Interviewer: The target is the KTSC domain-containing protein from Sutterella.
Target sequence: MKRIPIHRGGITSAGYDRTRRWLDVEFDTKRVLRAENVGSEIADRFLHSSAPHEYWKEEIEDVYTVREISAKESDEEKPAAKKSIDDLKRLFGDL
Starting binder sequence: SDDIEELKRLIRNEPNEDIQLVMLQLLRVARRLRRSPSEPLEIARSLVRVIRRFIAMEREMSRRTRVVIFRIIRRAIRRLRRLYAAAQ
Every structure here, and every verdict on whether a change helps or hurts binding, is computed rather than measured. Trial 1 is R28M, in the binder's helix 2. How does it fare?

Designer: R28M is predicted to bind much more weakly than the starting design, so R28 stays. The arginine forms a salt bridge with the target's E59, although it also sits near the target's R45, a like charge. With methionine, the model finds no dependable placement for the residue. The likely reason is charge: methionine is roughly as long but neutral, so it has nothing to offer E59.

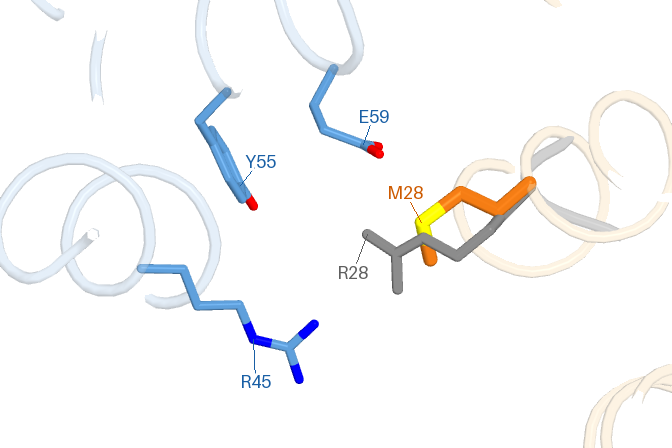
R28M, with the old side chain in gray, the new one in orange and the target's R45, Y55 and E59 in blue; the variant is laid onto the earlier design's pose. Only one of the repeated predictions is pictured each time, with dashes for its possible hydrogen bonds; a bond that most other predictions lack is treated as absent in the text.

Interviewer: Trial 2 stays in helix 2 with L27A. What does trimming that side chain do?

Designer: It makes a far poorer predicted binder, and L27 is kept. The leucine only grazes the target's V63, and the alanine version has no reliable pose to compare. Alanine is smaller and offers less greasy surface, which may matter here, but so slight a contact doesn't account for so large a predicted loss.

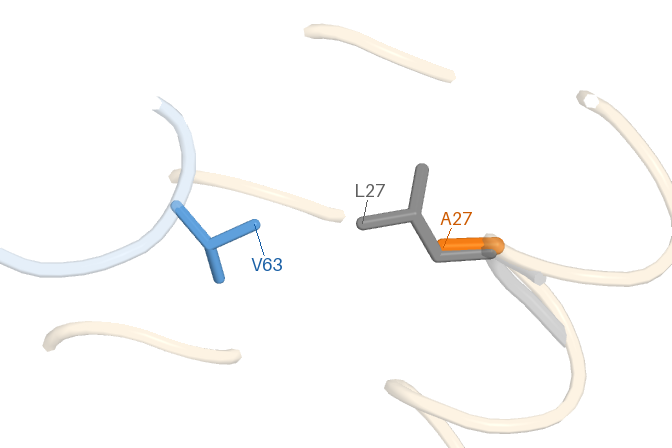
L27A beside the target's V63.

Interviewer: Trial 3 moves to helix 3, with R49A. What happens?

Designer: This is a large predicted gain, and A49 joins the working design. Neither the arginine nor the alanine holds any steady contact with the target. The one change at the interface is elsewhere: the binder's R12 now also rests against the target's T65. That seems too little to explain the size of the gain. The replacement removes a positive charge from a binder rich in arginine, but whether that is the cause can't be read from the contacts.

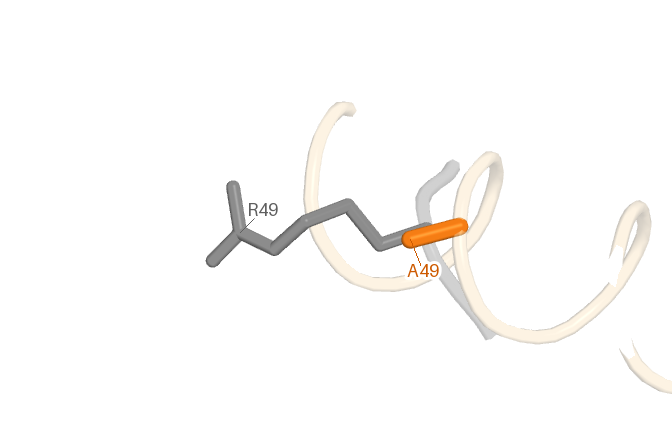
R49A, at a position with no target residue close enough to be drawn.

Interviewer: Trial 4 is E17I, at the start of helix 2. How does the working design take it?

Designer: Badly: the isoleucine version is predicted to bind far worse, and E17 remains. The glutamate lies against the target's G39, and its side chain hydrogen-bonds to S40 and to the backbone of S40 and E41. No trustworthy pose emerges with isoleucine. A plausible reason is polarity, since a hydrocarbon side chain can't make any of those hydrogen bonds.

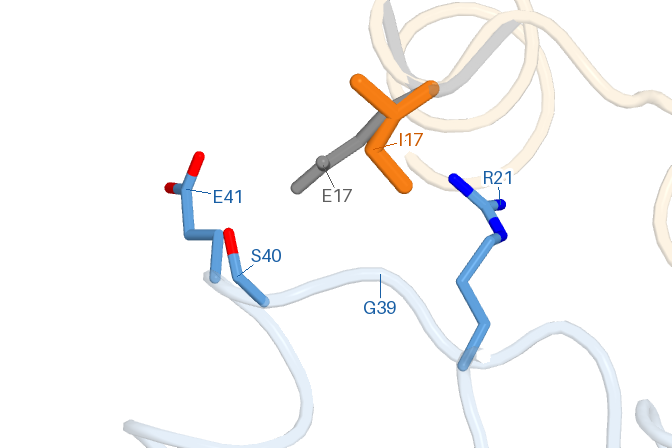
E17I near the target's R21, G39, S40 and E41, with the variant laid onto the earlier design's pose.

Interviewer: Trial 5 puts isoleucine in helix 1 instead: R12I. What is the result?

Designer: Again a much weaker predicted binder, so R12 stays. This arginine covers the target's V63, Y64 and T65, and its side chain hydrogen-bonds to the backbone of V63. Its own backbone also bonds to the target's N37. The isoleucine variant gives no pose worth trusting. Isoleucine could still offer greasy contact, but it is shorter and can't hydrogen-bond through its side chain, which probably counts against it.

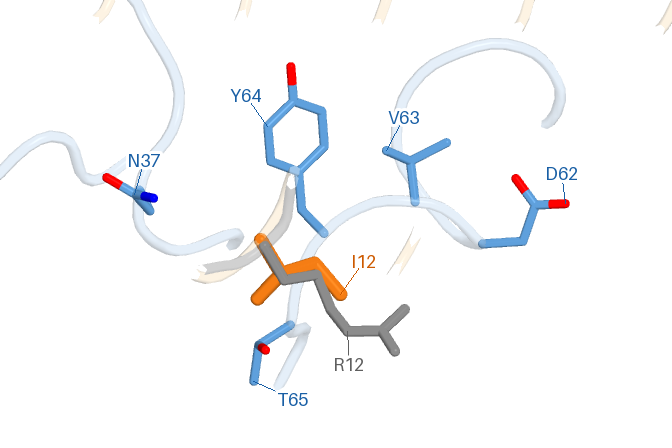
R12I near the target's N37, D62, V63, Y64 and T65, with the variant laid onto the earlier design's pose.

Interviewer: Trial 6 is I11G, one position earlier in helix 1. Does the side chain there matter?

Designer: The predictions say it does: I11G is expected to bind far more weakly, and the isoleucine is retained. I11 nestles against the target's V63. Glycine has no side chain to do that, and the model can't place the variant with any certainty. Glycine also tends to loosen a helix, so lost contact and lost stiffness may both play a part.

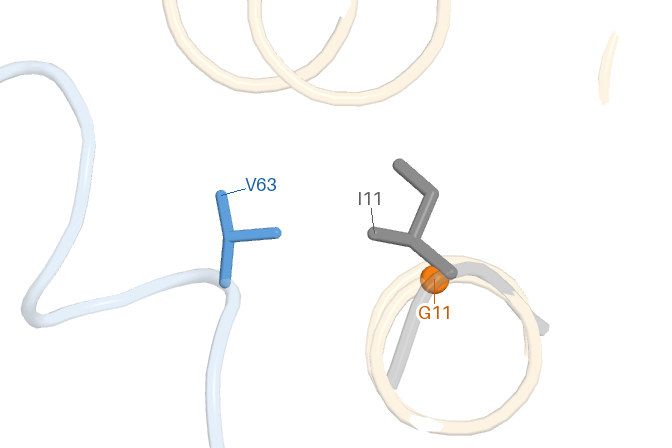
I11G beside the target's V63.

Interviewer: Trial 7 makes two replacements together, R12K in helix 1 and L27F in helix 2. How does the pair do?

Designer: The pair is predicted to bind worse, though not drastically so, and neither replacement is carried forward. K12 still covers the target's V63 and Y64, and its backbone keeps the bond to N37, but the side chain's hydrogen bond to the backbone of V63 is gone, as is the contact with T65. F27, being larger, does press on V63. Nearby, the binder's R31 trades its salt bridge with the target's D62 for one with E59, and R35 picks up one with E58. One possible reason is that lysine has fewer groups for hydrogen bonding than arginine. The trial can't say which replacement does the harm.

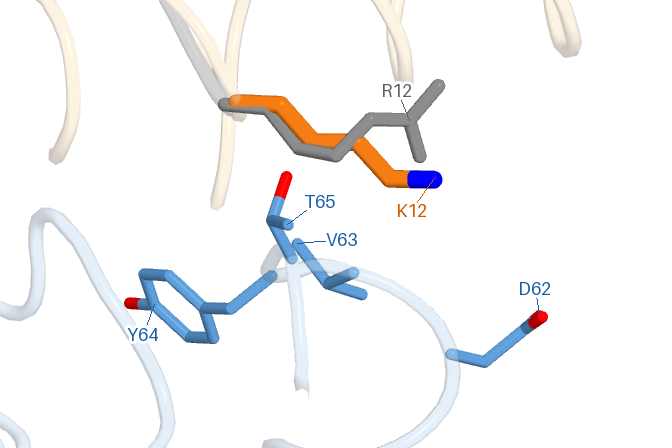
R12K, from the R12K and L27F pair, near the target's D62, V63, Y64 and T65.

Interviewer: Trial 8 is another pair: K8L in helix 1 with L27A in helix 2. What comes of it?

Designer: A far poorer predicted binder, so K8 and L27 both stay. K8 forms a salt bridge with the target's D62, which uncharged leucine can't replace. L27 touches V63 only lightly. Neither new residue settles into a dependable pose. L27A was already costly alone, before R49A was in place, so this result doesn't show how much K8L adds.

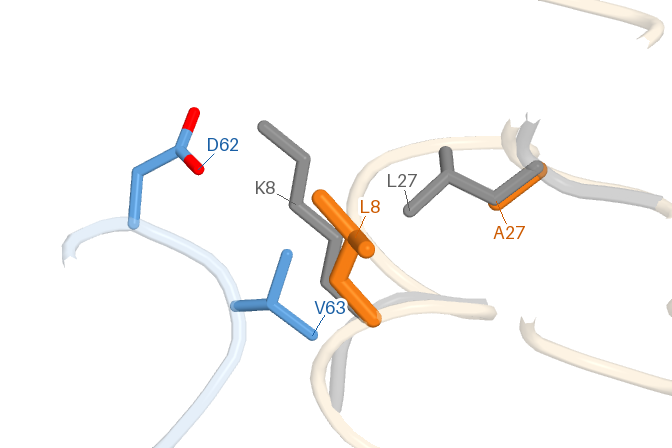
K8L and L27A near the target's D62 and V63, with the variant laid onto the earlier design's pose.

Interviewer: Trial 9 is D18R, near the start of helix 2. What does reversing that charge do?

Designer: It is predicted to bind better, and R18 enters the working design. Position 18 has no steady contact with the target before or after. What changes is K8, which keeps its salt bridge with the target's D62, adds a hydrogen bond to that residue's backbone, and now lies against D62 and V63. Those contacts fit the gain, but nothing shows how position 18 would bring them about.

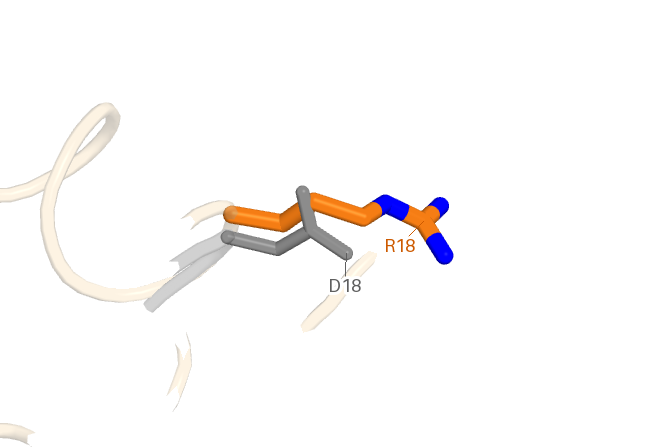
D18R, at a position with no target residue close enough to be drawn.

Interviewer: Trial 10 is R31Y, in the middle of helix 2. Can tyrosine do arginine's work?

Designer: Not according to the predictions, which rank it much the weaker binder; R31 is kept. The arginine has a salt bridge with the target's D62 and a side-chain hydrogen bond to the backbone of E58. Tyrosine manages only a hydrogen bond to D62. K8 also loses its newer contacts with D62 and V63. The simplest inference is that a neutral ring is a poor stand-in for a positive charge beside these acidic residues.

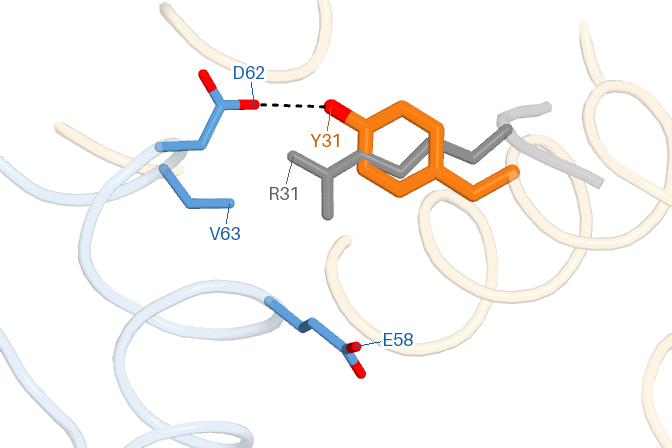
R31Y near the target's E58, D62 and V63.

Interviewer: Trial 11 joins N13T, at the end of helix 1, with R28D in helix 2. What is the verdict?

Designer: The combination is predicted to bind far more weakly, and both replacements are dropped. Position 13 looks the same either way, just brushing the target's N37. At 28, the salt bridge with the target's E59 disappears and aspartate makes no steady contact. K8 again gives up its hydrogen bond to the backbone of D62 and its packing. Aspartate carries the same negative charge as E59, so repulsion is a reasonable suspicion, though the pair was never split.

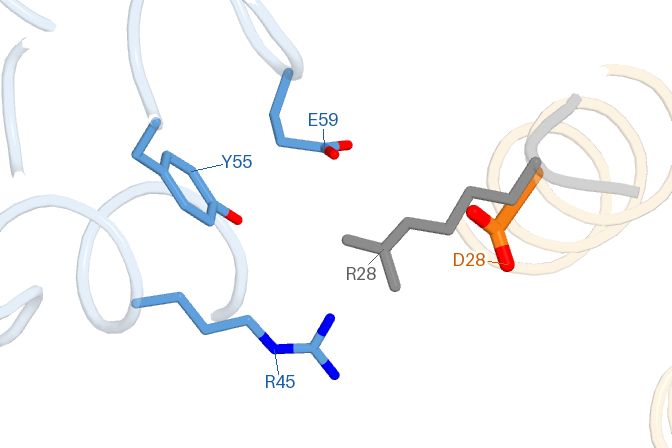
R28D, from the N13T and R28D pair, near the target's R45, Y55 and E59.

Interviewer: Trial 12 is N16L, in the loop between helices 1 and 2. Does it register?

Designer: Hardly: predicted binding is about the same, and N16 remains in the working design. Neither asparagine nor leucine has a steady contact with the target. K8 does lose its hydrogen bond to the backbone of D62 and its packing on D62 and V63, yet the prediction barely moves. Those extra K8 contacts therefore can't decide an outcome by themselves.

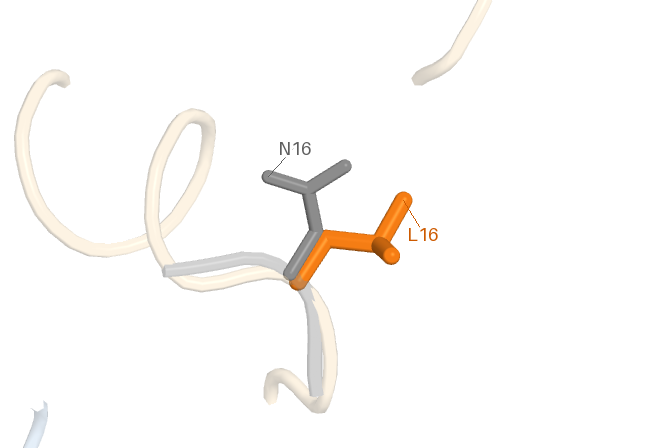
N16L, at a position with no target residue close enough to be drawn.

Interviewer: Trial 13 returns to position 17 with E17D, which keeps the charge but shortens the side chain. What changes?

Designer: Predicted affinity is roughly level, so E17 is not replaced. Aspartate still lies against the target's G39 and S40 and hydrogen-bonds to S40, both side chain and backbone. It loses the bond to the backbone of E41 and gains a salt bridge with the target's R21. Around it, Q20 finds new contacts with G39 and Y64, while E14 loses its bond to N37 and L27 its contact with V63. Aspartate is acidic like glutamate, which probably explains why it is tolerated where isoleucine was not.

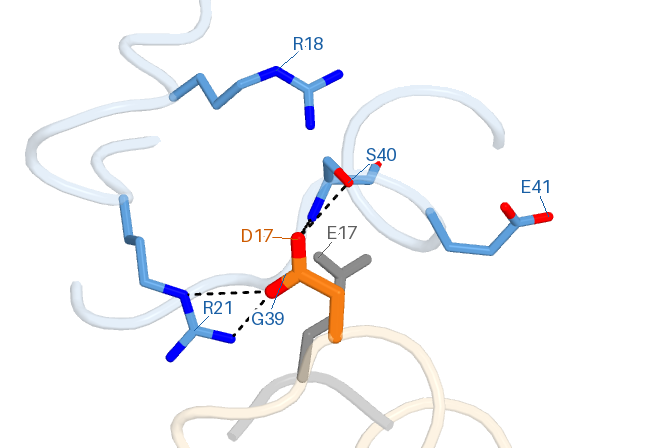
E17D near the target's R18, R21, G39, S40 and E41.

Interviewer: Trial 14 is I11M, one greasy side chain for another in helix 1. Is that a fair exchange?

Designer: Not in the model, where it is a large predicted loss; I11 stays. Methionine touches the same two target residues as isoleucine, V63 and Y64. Elsewhere, K8 loses its hydrogen bond to the backbone of D62 and its contact with V63, and E14's backbone lets go of N37. Methionine is longer and more flexible, so it may fit less neatly, but the contacts don't really explain a drop this large.

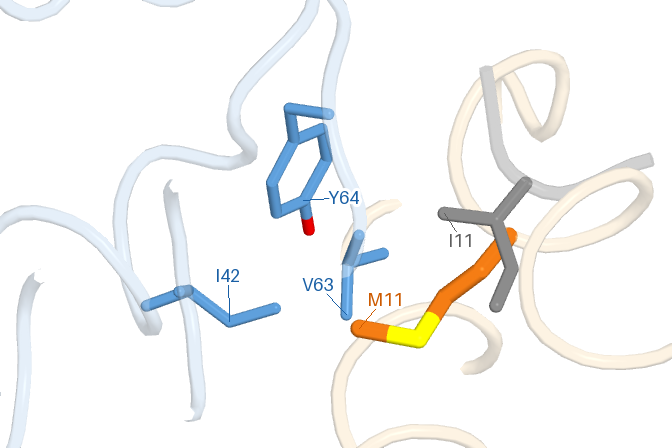
I11M near the target's I42, V63 and Y64.

Interviewer: Trial 15 makes two replacements in helix 2, L24V and R28K. Where does that leave the design?

Designer: With a better predicted binder, and both V24 and K28 are carried forward. L24 rests on the target's I42; the smaller valine only skims I42 and Y64. K28 keeps the salt bridge with E59 and lies along it too, still close to the like charge of R45. Q20 gains a hydrogen bond to the backbone of G39, while E17 and L21 lose some contact with S40 and E41. Lysine preserves the positive charge that R28M and R28D gave up, which fits the result, but the gain belongs to the pair.

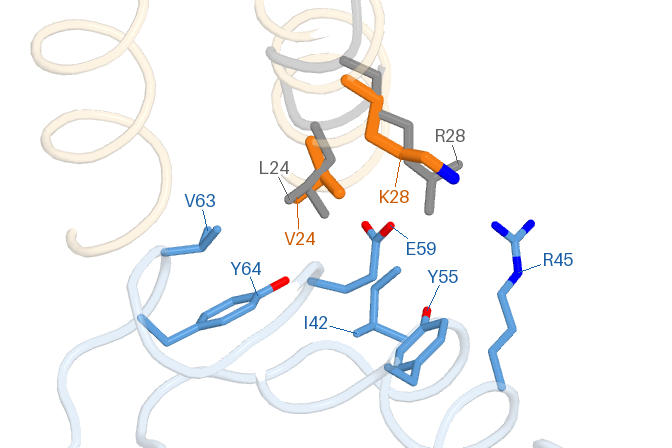
L24V and R28K near the target's I42, R45, Y55, E59, V63 and Y64.

Interviewer: Trial 16 goes back to position 31 with R31G. What happens with no side chain there?

Designer: The design is predicted to bind far worse, and the arginine is kept. Both the salt bridge with the target's D62 and the hydrogen bond to the backbone of E58 vanish, with nothing in their place. K8 loses contacts with D62, and the backbone of I11 loses its bond to N37. Having neither charge nor reach, glycine can't answer the acidic residues here.

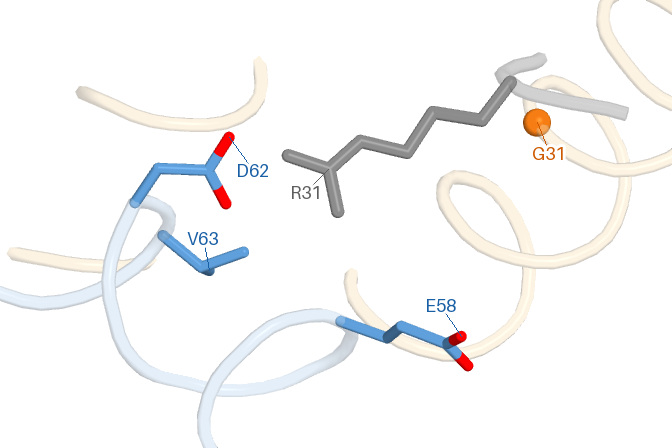
R31G near the target's E58, D62 and V63.

Interviewer: Trial 17 tries R31H. Is histidine close enough to arginine?

Designer: It is a poorer predicted binder, though the drop is smaller than with glycine, and R31 holds its place. Histidine makes no steady contact with the target, so the links to D62 and E58 are lost. K8 and I11 give up the same contacts as before, while R12 gains some packing on T65. Histidine is shorter than arginine and mostly uncharged at neutral pH, which likely limits it.

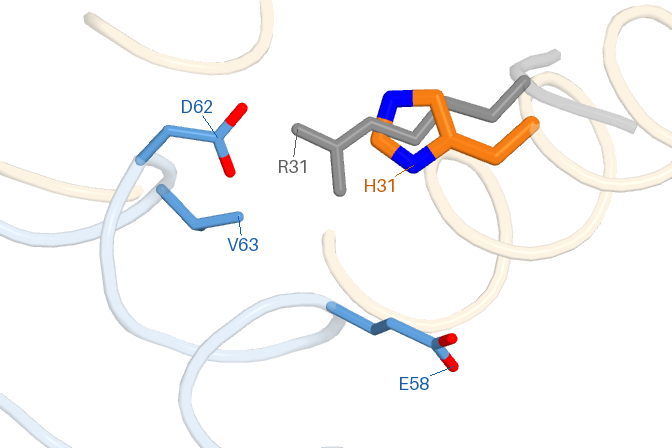
R31H near the target's E58, D62 and V63.

Interviewer: Trial 18 is R31L. Could a greasy side chain work at this spot?

Designer: The predictions are firmly against it: binding is expected to be far weaker, and R31 stays. Leucine finds no steady partner on the target. The damage spreads, as K8 loses its salt bridge with D62 and R12 its hydrogen bond to that residue's backbone. Leucine has the bulk to fill space but no charge or hydrogen-bonding group, which seems to be what this spot calls for.

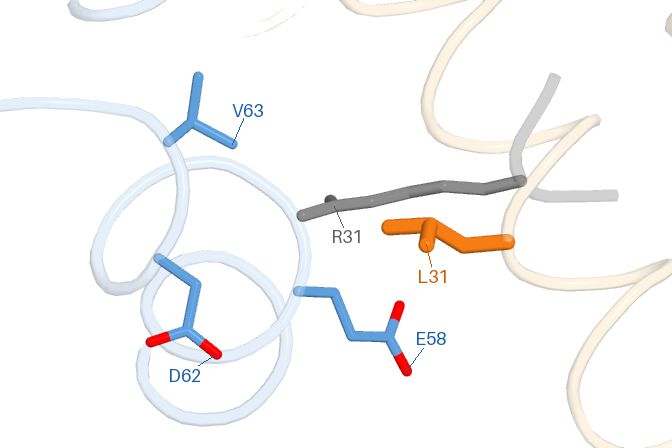
R31L near the target's E58, D62 and V63.

Interviewer: Trial 19 is Q25E, also in helix 2. Does an added negative charge help?

Designer: It leaves predicted binding about the same, so Q25 remains. Glutamine has no steady contact, whereas E25 forms a salt bridge with the target's R45. In the same model, however, K28 loses its salt bridge and packing with E59, and R12 its contact with V63. One new charge pair gained and one lost may simply cancel out.

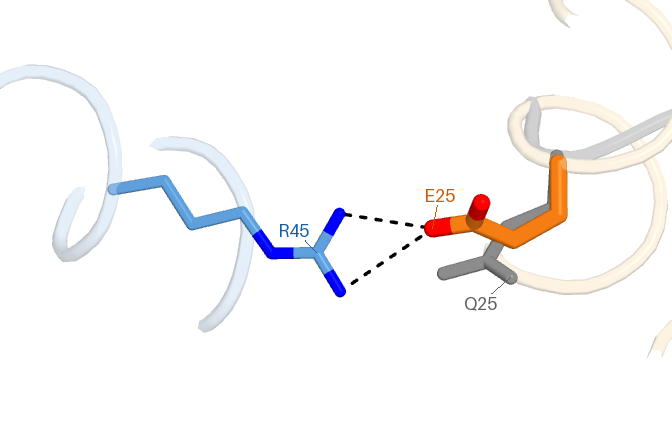
Q25E beside the target's R45.

Interviewer: Which design stands as the overall best?

Designer: The one formed at trial 15, carrying R49A, D18R, L24V and R28K. It is predicted to bind far more tightly than the starting design.
Final binder sequence: SDDIEELKRLIRNEPNERIQLVMVQLLKVARRLRRSPSEPLEIARSLVAVIRRFIAMEREMSRRTRVVIFRIIRRAIRRLRRLYAAAQ

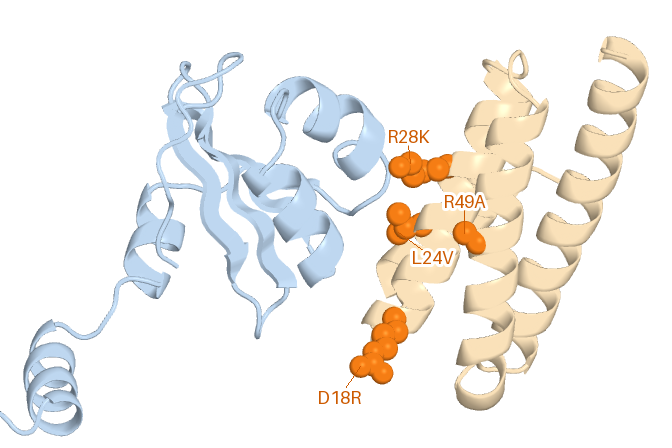
The whole final complex, with the target in pale blue, the binder in pale orange and the side chains that differ from the start as orange spheres.

Interviewer: What, then, does this target want from a binder?

Designer: The predictions favor positive charge facing the target's acidic residues. Position 31 is the clearest case: arginine reaches D62 and E58, and tyrosine, glycine, histidine and leucine all do worse. Position 28 needs a positive charge for E59. Lysine serves there, at least alongside L24V, while methionine fails and aspartate fails in a pair. K8 pairs with D62, though its only replacement was tested together with L27A.

Around V63 and Y64, the favored residues are I11, R12 and L27. Glycine and methionine both fall short at 11, so greasiness alone isn't enough. Position 12 favors arginine over isoleucine; lysine was tried only with L27F, so its own effect is open. Alanine is too small at 27. Position 17 wants a short acidic side chain for S40, and glutamate and aspartate do about equally well.

What to avoid is a greasy residue where a charged one meets the target, a negative charge facing E59, and trimming the side chains at 11 and 27. Residues away from the interface deserve attention too: R49A and D18R both bring predicted gains without touching the target, for reasons the contacts leave open.